The target is an HTH gntR-type domain-containing protein from Microvirga aerophila.

Target sequence: MINLPYTPHHLIPPEYVEAQRRLYEKFVLAGPHVIFTIPEVTAELGIPKHQVRFAFNYLHSHGLIMDDGKAGNAIAWRLKQ

Starting nanobody, numbered sequentially along the chain: QVQLVESGGGLVQAEGSLRLSCLVSGDAFLNNNPGWYRQAPGKQREFVARIGYRGRIEYADSVRGRFTISKDNSKKTLYLQMGSLQPEDTAVYYCRLLIGYAYWGQGTQVTVSS

Structure prediction before any mutation:
């Protein structure tokens, strides 16, 4: 299990926090060369799209992932560094 | 609908070479971040190589200098030229396209004997 490198705001619901942790773990285990998209991760993790989108936005706002161009019509995201 | 079919795997001796191919059928395009991944028995699937947005190529550290990824858009085919193969490269190799969603092939077995 890989934990978030930040303390989530205490008002964020537990399922949104877990989505962030699972997404971060996915990026770390894959390494900085692998890209993911919101549609792909939504389908793979089987959790509500709103939770996935929130997780991507939160990781991005904390400087943990970065925009790596396009994958079809979606933003391609990769682990920063 | 998108289908990916890998081929070119097989049994090869250490220090040998293989060329894997991934034929893309349907209306997909190889401009959508095509890549190769592999999964050895008892291990998680790991990244090998990809051709990223605008053609930037990335390799896993373990294969850099030994493997070469390329594509031929006219043949809708992604390639992986594998050289200096070692037993540790034994795995099922999968191609992947990311077009919003991810599409995977069924894999091709590469076995490197010592």
């Amino acid at each position: 299990m890989i934990n978030l490198p930040y303390t989530p705001h205490h008002l964020i619901p537990p399922e949104y926090v877990e989505a962030q942790r699972r997404l971060y773990e996915k990026f770390v285990l894959a390494g900085p060369h692998v890209i993911f998209t919101i549609p792909e991760v939504t389908a793979e993790l089987g959790i509500p799209k709103h939770q996935v989108r929130f997780a991507f936005n939160y990781l991005h706002s904390h400087g943990l992932i970065m925009d790596d161009g396009k994958a079809g019509n979606a933003i391609a995201w990769r682990l920063k560094q | 609908q998108v289908q990916l079919v890998e081929s070119g795997g097989g049994l090869v001796q250490a220090e040998g070479s293989l060329r894997l191919s991934c034929l893309v059928s349907g209306d997909a395009f190889l401009n959508n971040n095509p890549g190769w991944y592999r999964q050895a028995p008892g291990k998680q699937r790991e990244f090998v190589a990809r051709i990223g947005y605008r053609g930037r190529i990335e390799y896993a550290d373990s294969v850099r200098g030994r493997f070469t990824i390329s594509k031929d858009n006219s043949k809708k085919t992604l390639y992986l030229q594998m050289g200096s193969l070692q037993p540790e490269d034994t795995a099922v190799y999968y191609c992947r396209l990311l077009i919003g969603y991810a599409y995977w092939g069924q894999g091709t077995q590469v076995t490197v004997s010592s």

All structures and binding effects described here are computed, not measured.

## Mutant 1: Tyr53→Trp/Gly100→Arg

With Tyr53→Trp/Gly100→Arg, predicted binding drops sharply from that of the starting design, the initial reference. The mutant has no reliably placed complex. In the reference, Tyr53 of CDR2 rests on target Gly69 and Lys70, while the backbone of Gly100 in CDR3 hydrogen-bonds to target Thr37, Glu40 and Ala71. Either larger side chain could crowd its site, but their effects cannot be separated.

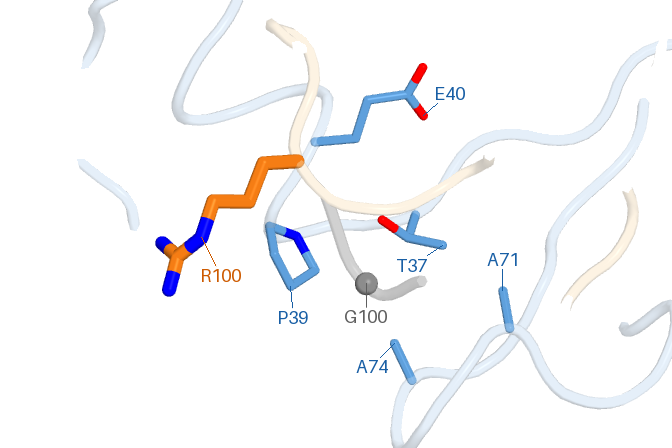
Gly100→Arg is overlaid on the reference pose near target Thr37, Glu40 and Ala71, with the old side chain gray, the new one orange and target residues blue. Dashes in these pictures mark polar contacts in a single prediction; a bond that most other predictions lack is treated as absent in the text.

## Mutant 2: Leu98→Arg

Should Leu98→Arg be adopted, the target is expected to be held far more weakly. Leu98 of CDR3 packs against target Ile35, Phe36, Thr37, Glu40 and Ala71, whereas the mutant finds no dependable binding orientation. A long, charged side chain probably suits this largely nonpolar site poorly, despite the nearby glutamate.

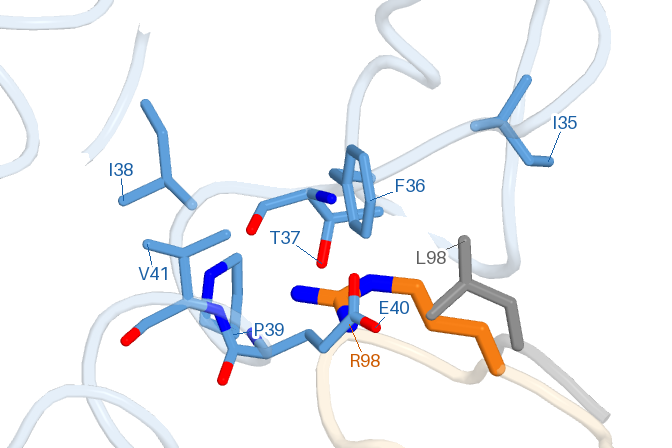
Leu98→Arg is overlaid on the reference pose beside target Ile35, Phe36, Thr37 and Glu40.

## Mutant 3: Gly100→Phe

The Gly100→Phe mutant greatly underperforms the reference in predicted binding, and its placement is uncertain. The backbone hydrogen bonds of Gly100 require a close approach to the target, which a bulky ring may obstruct.

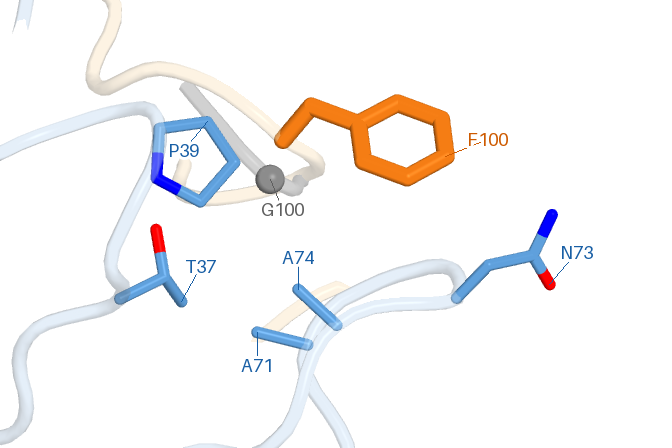
Gly100→Phe is shown with target Thr37, Pro39, Ala71, Asn73 and Ala74.

## Mutant 4: Asn33→Phe

The mutation Asn33→Phe brings a steep decline in modelled binding. Asn33 of CDR1 lies against target Ile35 and hydrogen-bonds to the backbone of target Lys70. Phenylalanine cannot make that bond and its rigid ring may fit badly, which could explain why no convincing complex emerges.

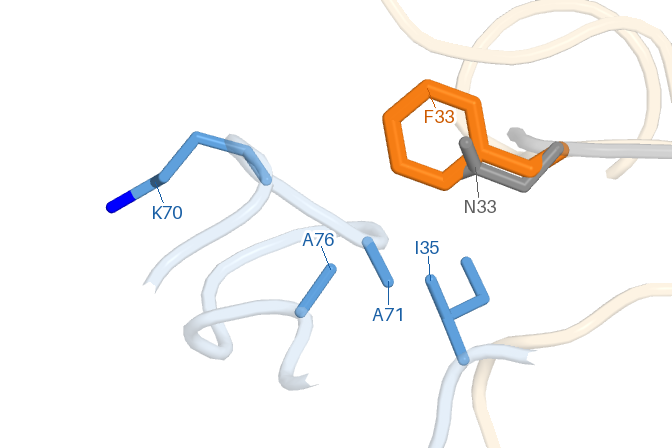
Asn33→Phe is overlaid on the reference pose near target Ile35, Lys70 and Ala71.

## Mutant 5: Asn32→Ser/Ala102→Lys

Asn32→Ser/Ala102→Lys is predicted to bind much more loosely than the reference, with no well-defined pose. Originally, Asn32 of CDR1 hydrogen-bonds to the backbone of target Gly72, and Ala102 of CDR3 sits against target Glu40. Serine may be too short or lysine too large; the pairing leaves the cause open.

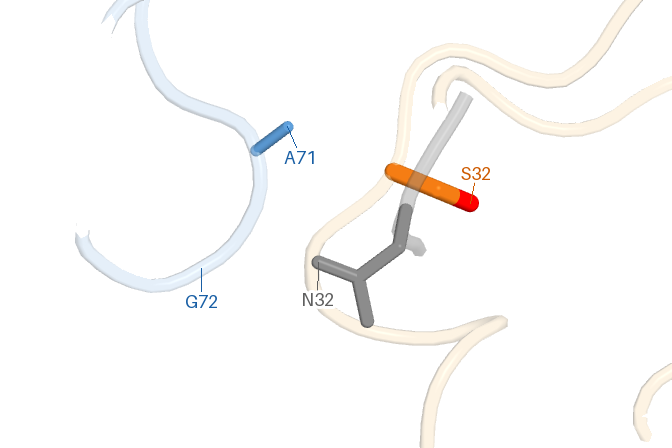
Asn32→Ser is shown with target Ala71 and Gly72.

## Mutant 6: Ile99→Leu

With Ile99→Leu, binding drops in the model. Both side chains at this CDR3 position only graze target Ala71 and Gly72, so the contacts do not explain the loss.

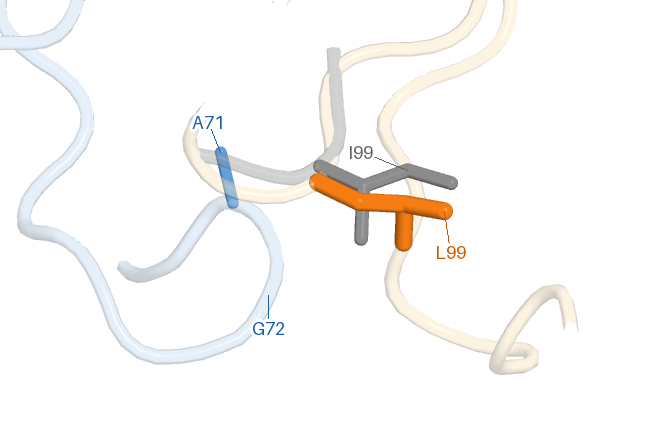
Ile99→Leu is shown beside target Ala71 and Gly72.

## Mutant 7: Leu98→Gln

If Leu98→Gln is adopted, the predicted hold on the target is far weaker. No reliable arrangement replaces the leucine's packing around target Ile35 and Phe36. Glutamine is uncharged and similar in size, suggesting that polarity itself is unwelcome here.

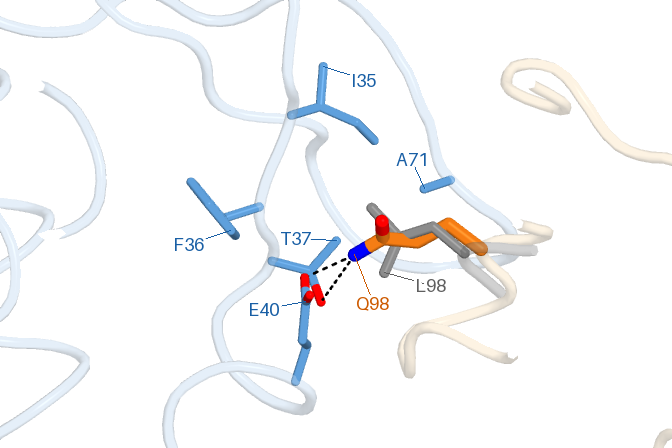
Leu98→Gln is shown with target Ile35, Phe36, Thr37, Glu40 and Ala71.

## Mutant 8: Phe29→Asp/Glu58→Val

The Phe29→Asp/Glu58→Val mutant is predicted to outperform the reference and replaces it. Position 29 in CDR1 has no lasting target contact before or after. In CDR2, Val58 keeps the packing of Glu58 on target His33 but gives up its hydrogen bond to that residue and its salt bridge with target Arg78. Binder Arg50 is also no longer close to the like-charged Arg78. Reduced repulsion may help, although neither mutation can be credited individually.

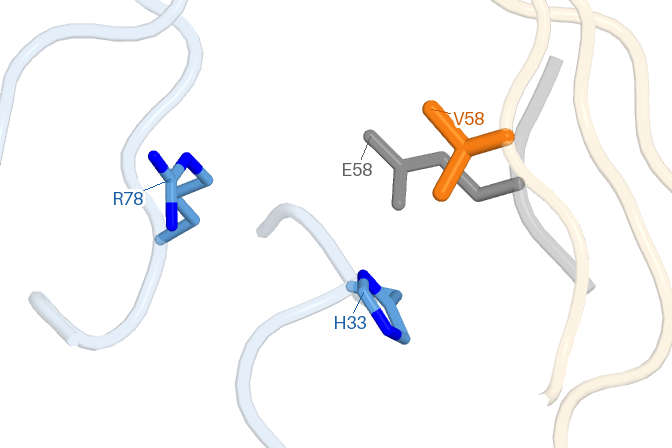
Glu58→Val is shown with target His33 and Arg78.

## Mutant 9: Ala102→Gly

Changing Ala102→Gly causes a large decline in computed binding. Contact with target Glu40 dwindles, binder Leu98 loses its packing on target Phe36 and Thr37, and the backbone of binder Gly100 loses its bond to Thr37. The alanine methyl group therefore appears to help seat the surrounding loop, which glycine may leave too flexible.

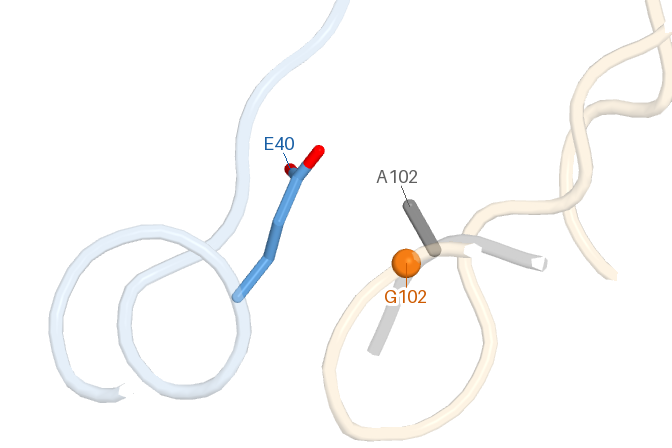
Ala102→Gly is shown beside target Glu40.

## Mutant 10: Tyr53→Phe

Tyr53→Phe is probably indistinguishable from the reference in modelled binding and is not retained. Both rings lie against target Gly69 and Lys70, so the hydroxyl group seems dispensable.

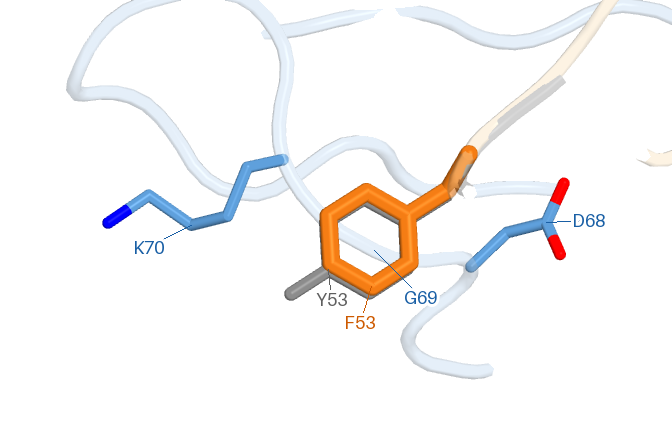
Tyr53→Phe is shown with target Asp68, Gly69 and Lys70.

## Mutant 11: Gly100→Asn

With Gly100→Asn, predicted binding rises, and this mutant becomes the reference. The backbone bonds to target Thr37, Glu40 and Ala71 persist, while the new amide hydrogen-bonds to the backbone of target Asn73 and Ala74. Unlike phenylalanine, a compact polar side chain apparently fits here and satisfies nearby backbone groups.

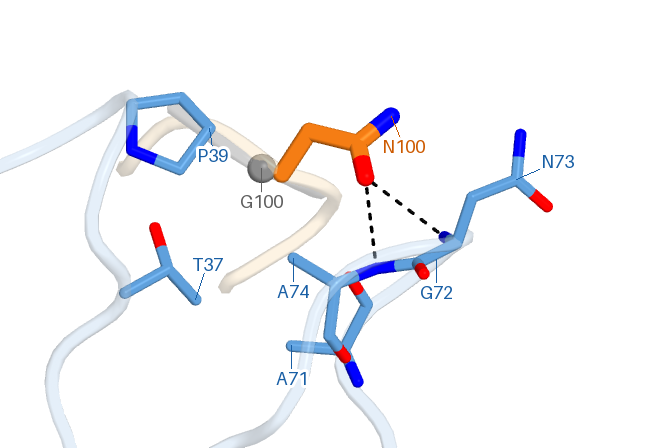
Gly100→Asn is shown with target Thr37, Ala71, Asn73 and Ala74.

## Mutant 12: Ile99→Asp

With Ile99→Asp in place, the target is expected to be held more tightly, and the mutation is carried forward. Aspartate brushes target Thr37 as well as Ala71 and Gly72. Elsewhere, framework Gln44 gains packing on target Leu29, and binder Asn100 loses its bond to target Ala74. These small changes do not clearly account for the gain.

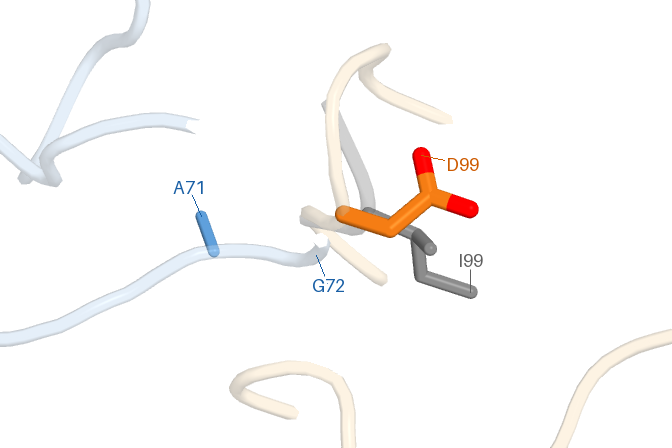
Ile99→Asp is shown beside target Ala71 and Gly72.

## Mutant 13: Arg50→Phe/Asp99→Phe

The Arg50→Phe/Asp99→Phe mutant falls far below the reference in predicted binding. In CDR2, Phe50 still packs on target Ile35 but lacks the arginine's salt bridge with target Asp68 and hydrogen bond to the target His33 backbone. Phe99 packs on target Gly72, and binder Asn100 regains its Ala74 bond, while binder Gln44 leaves target Leu29. Losing the arginine's polar contacts is a plausible cause, though it is not tested separately.

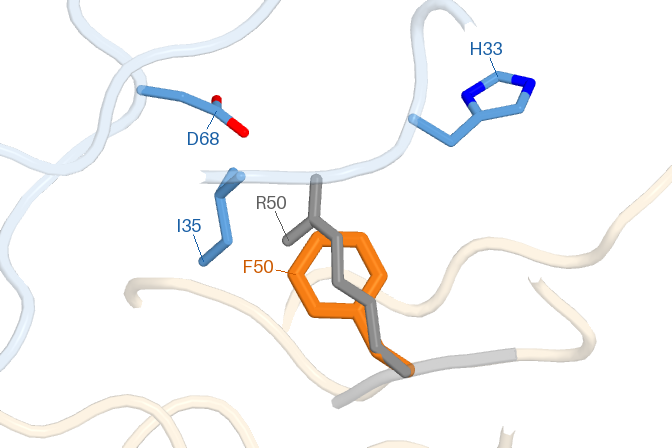
Arg50→Phe is shown with target His33, Ile35 and Asp68.

## Mutant 14: Leu98→Ile

The change Leu98→Ile results in a decline in modelled binding. Isoleucine reaches the same target residues as leucine. Binder Asn32 and Asn100 gain bonds to the target backbone at Gly72 and Ala74, respectively, but binder Arg50 loses its packing on target Ile35. Branching nearer the backbone may fit less well, although the contacts give no clear answer.

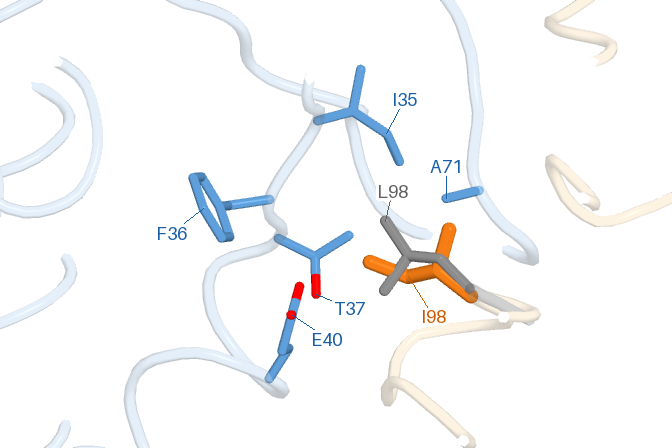
Leu98→Ile is shown with target Ile35, Phe36, Thr37, Glu40 and Ala71.

## Mutant 15: Leu98→Ala

Leu98→Ala is predicted to be much looser than the reference. Of the leucine's target partners, only Ile35 remains. Binder Asn32 gains a bond to target Gly72, but binder Gln44, Arg50 and Asn100 lose contacts with target Leu29, Ile35 and Thr37, respectively. A nonpolar side chain apparently must also be large enough to fill the site.

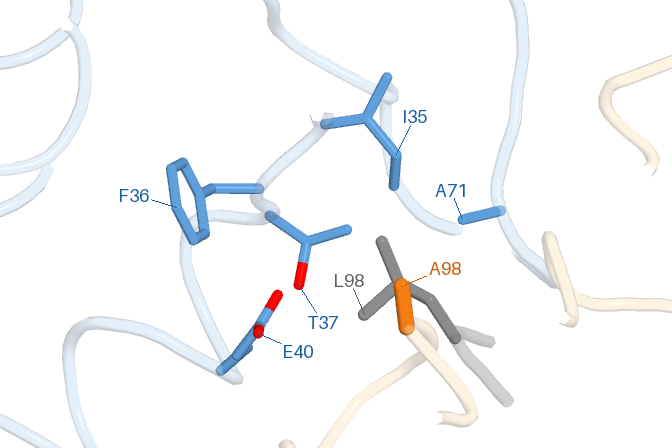
Leu98→Ala is shown with target Ile35, Phe36, Thr37, Glu40 and Ala71.

## Mutant 16: Arg56→Tyr

With Arg56→Tyr, computed binding holds steady, and the reference stands. This CDR2 position trades a salt bridge with target Asp68 for a hydrogen bond and no longer places a positive charge near target Arg78. Binder Gln44 loses contact with target Leu29. The lost attraction and relieved repulsion may roughly cancel.

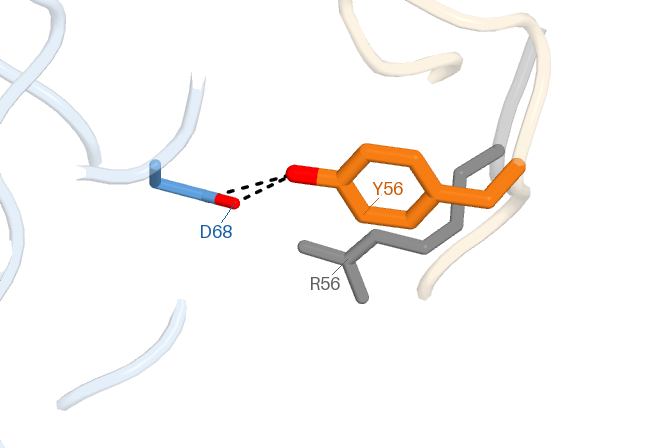
Arg56→Tyr is shown with target Asp68.

## Mutant 17: Tyr59→Thr

Should Tyr59→Thr be adopted, the target is expected to be held about equally tightly, so the reference is unchanged. Either residue at this CDR2 position makes only marginal contact with target His33, consistent with a peripheral role.

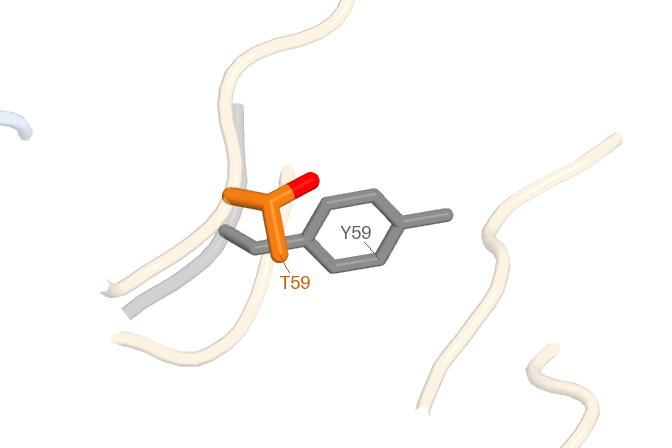
Tyr59→Thr is shown with no target residue close enough to draw.

## Mutant 18: Asn33→Gly/Tyr53→Leu

The Asn33→Gly/Tyr53→Leu mutant performs far worse than the reference in predicted binding. Gly33 scarcely reaches target Ile35 and lacks the bond to target Lys70, while Leu53 has no stable contact in place of the ring's packing. The binder shifts, separating Gln44 from target Leu29 and breaking the Asn100 backbone bond to target Glu40. Both mutations remove support around target Lys70, so either or both may be responsible.

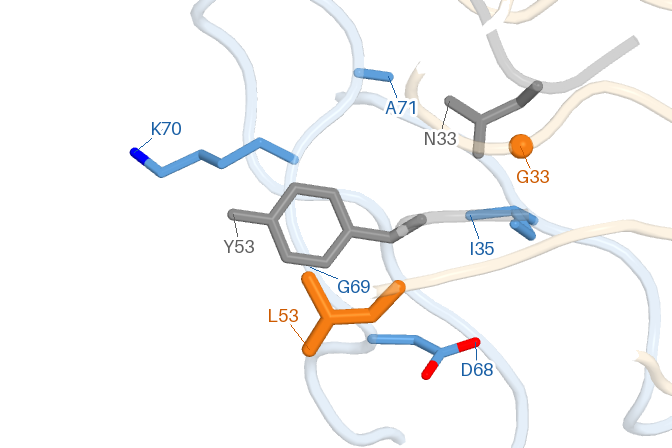
Asn33→Gly/Tyr53→Leu is shown with target Ile35, Gly69 and Lys70.

## Mutant 19: Asn33→Arg/Asp99→Ser

The mutations Asn33→Arg/Asp99→Ser produce a decline in modelled binding. Arg33 keeps the asparagine's contacts and adds packing on target Ala71, a salt bridge with target Asp68 and a bond to the Asp68 backbone. Ser99, like aspartate, is only lightly engaged. However, binder Arg56 loses its salt bridge with Asp68, and binder Arg50 again approaches target Arg78. Crowded positive charges may offset the new contacts, but removing Asp99 could also contribute.

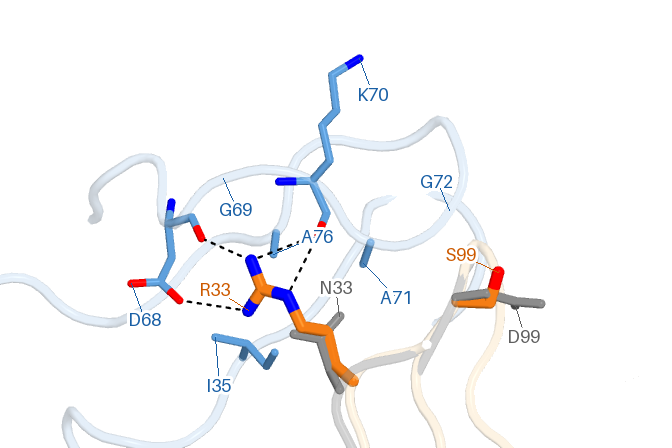
Asn33→Arg/Asp99→Ser is shown with target Ile35, Asp68, Lys70, Ala71 and Gly72.

## Final design and target preferences

The best design is mutant 12, which carries Phe29→Asp/Glu58→Val/Ile99→Asp/Gly100→Asn. It is predicted to bind far better than the starting nanobody, with a confidently modelled interface.

Final sequence: QVQLVESGGGLVQAEGSLRLSCLVSGDADLNNNPGWYRQAPGKQREFVARIGYRGRIVYADSVRGRFTISKDNSKKTLYLQMGSLQPEDTAVYYCRLLDNYAYWGQGTQVTVSS

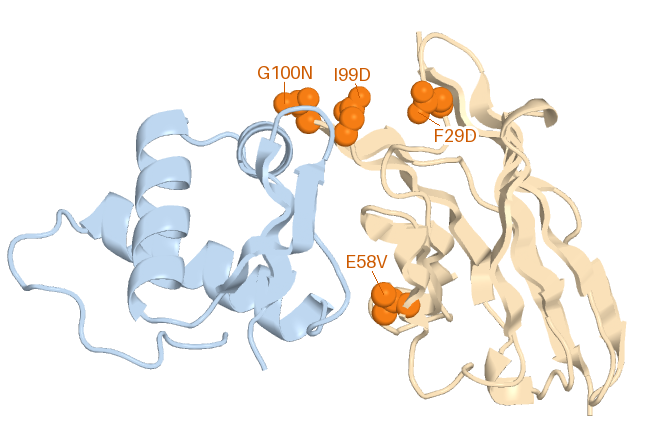
The final complex is shown with the target pale blue, the binder pale orange and side chains that differ from the start as orange spheres.

The predictions favor a CDR3 seated closely against the target from Ile35 to Glu40 and from Ala71 to Asn73. On the binder, this means leucine at 98, a compact hydrogen-bonding residue such as asparagine at 100, and alanine at 102. Aspartate is the best residue tried at 99, for unclear reasons. Binder Arg96, which pairs with target Glu40, and Tyr101, which covers target Pro39 and Ala43, contribute contacts but remain untested, as do framework Tyr37 and Phe47 against target Val34.

Around target His33 and Asp68 to Lys70, the predictions favor keeping binder Asn33, Arg50 and a tyrosine or phenylalanine at 53, although the evidence for Arg50 comes from a double mutant. Valine suffices at binder position 58 alongside Asp29, and positions 56 and 59 tolerate the substitutions tried. The models argue against polar, undersized or β-branched residues at 98, bulky rings at 33 or 100, glycine at 102 and, more tentatively, additional positive charge near target Arg78.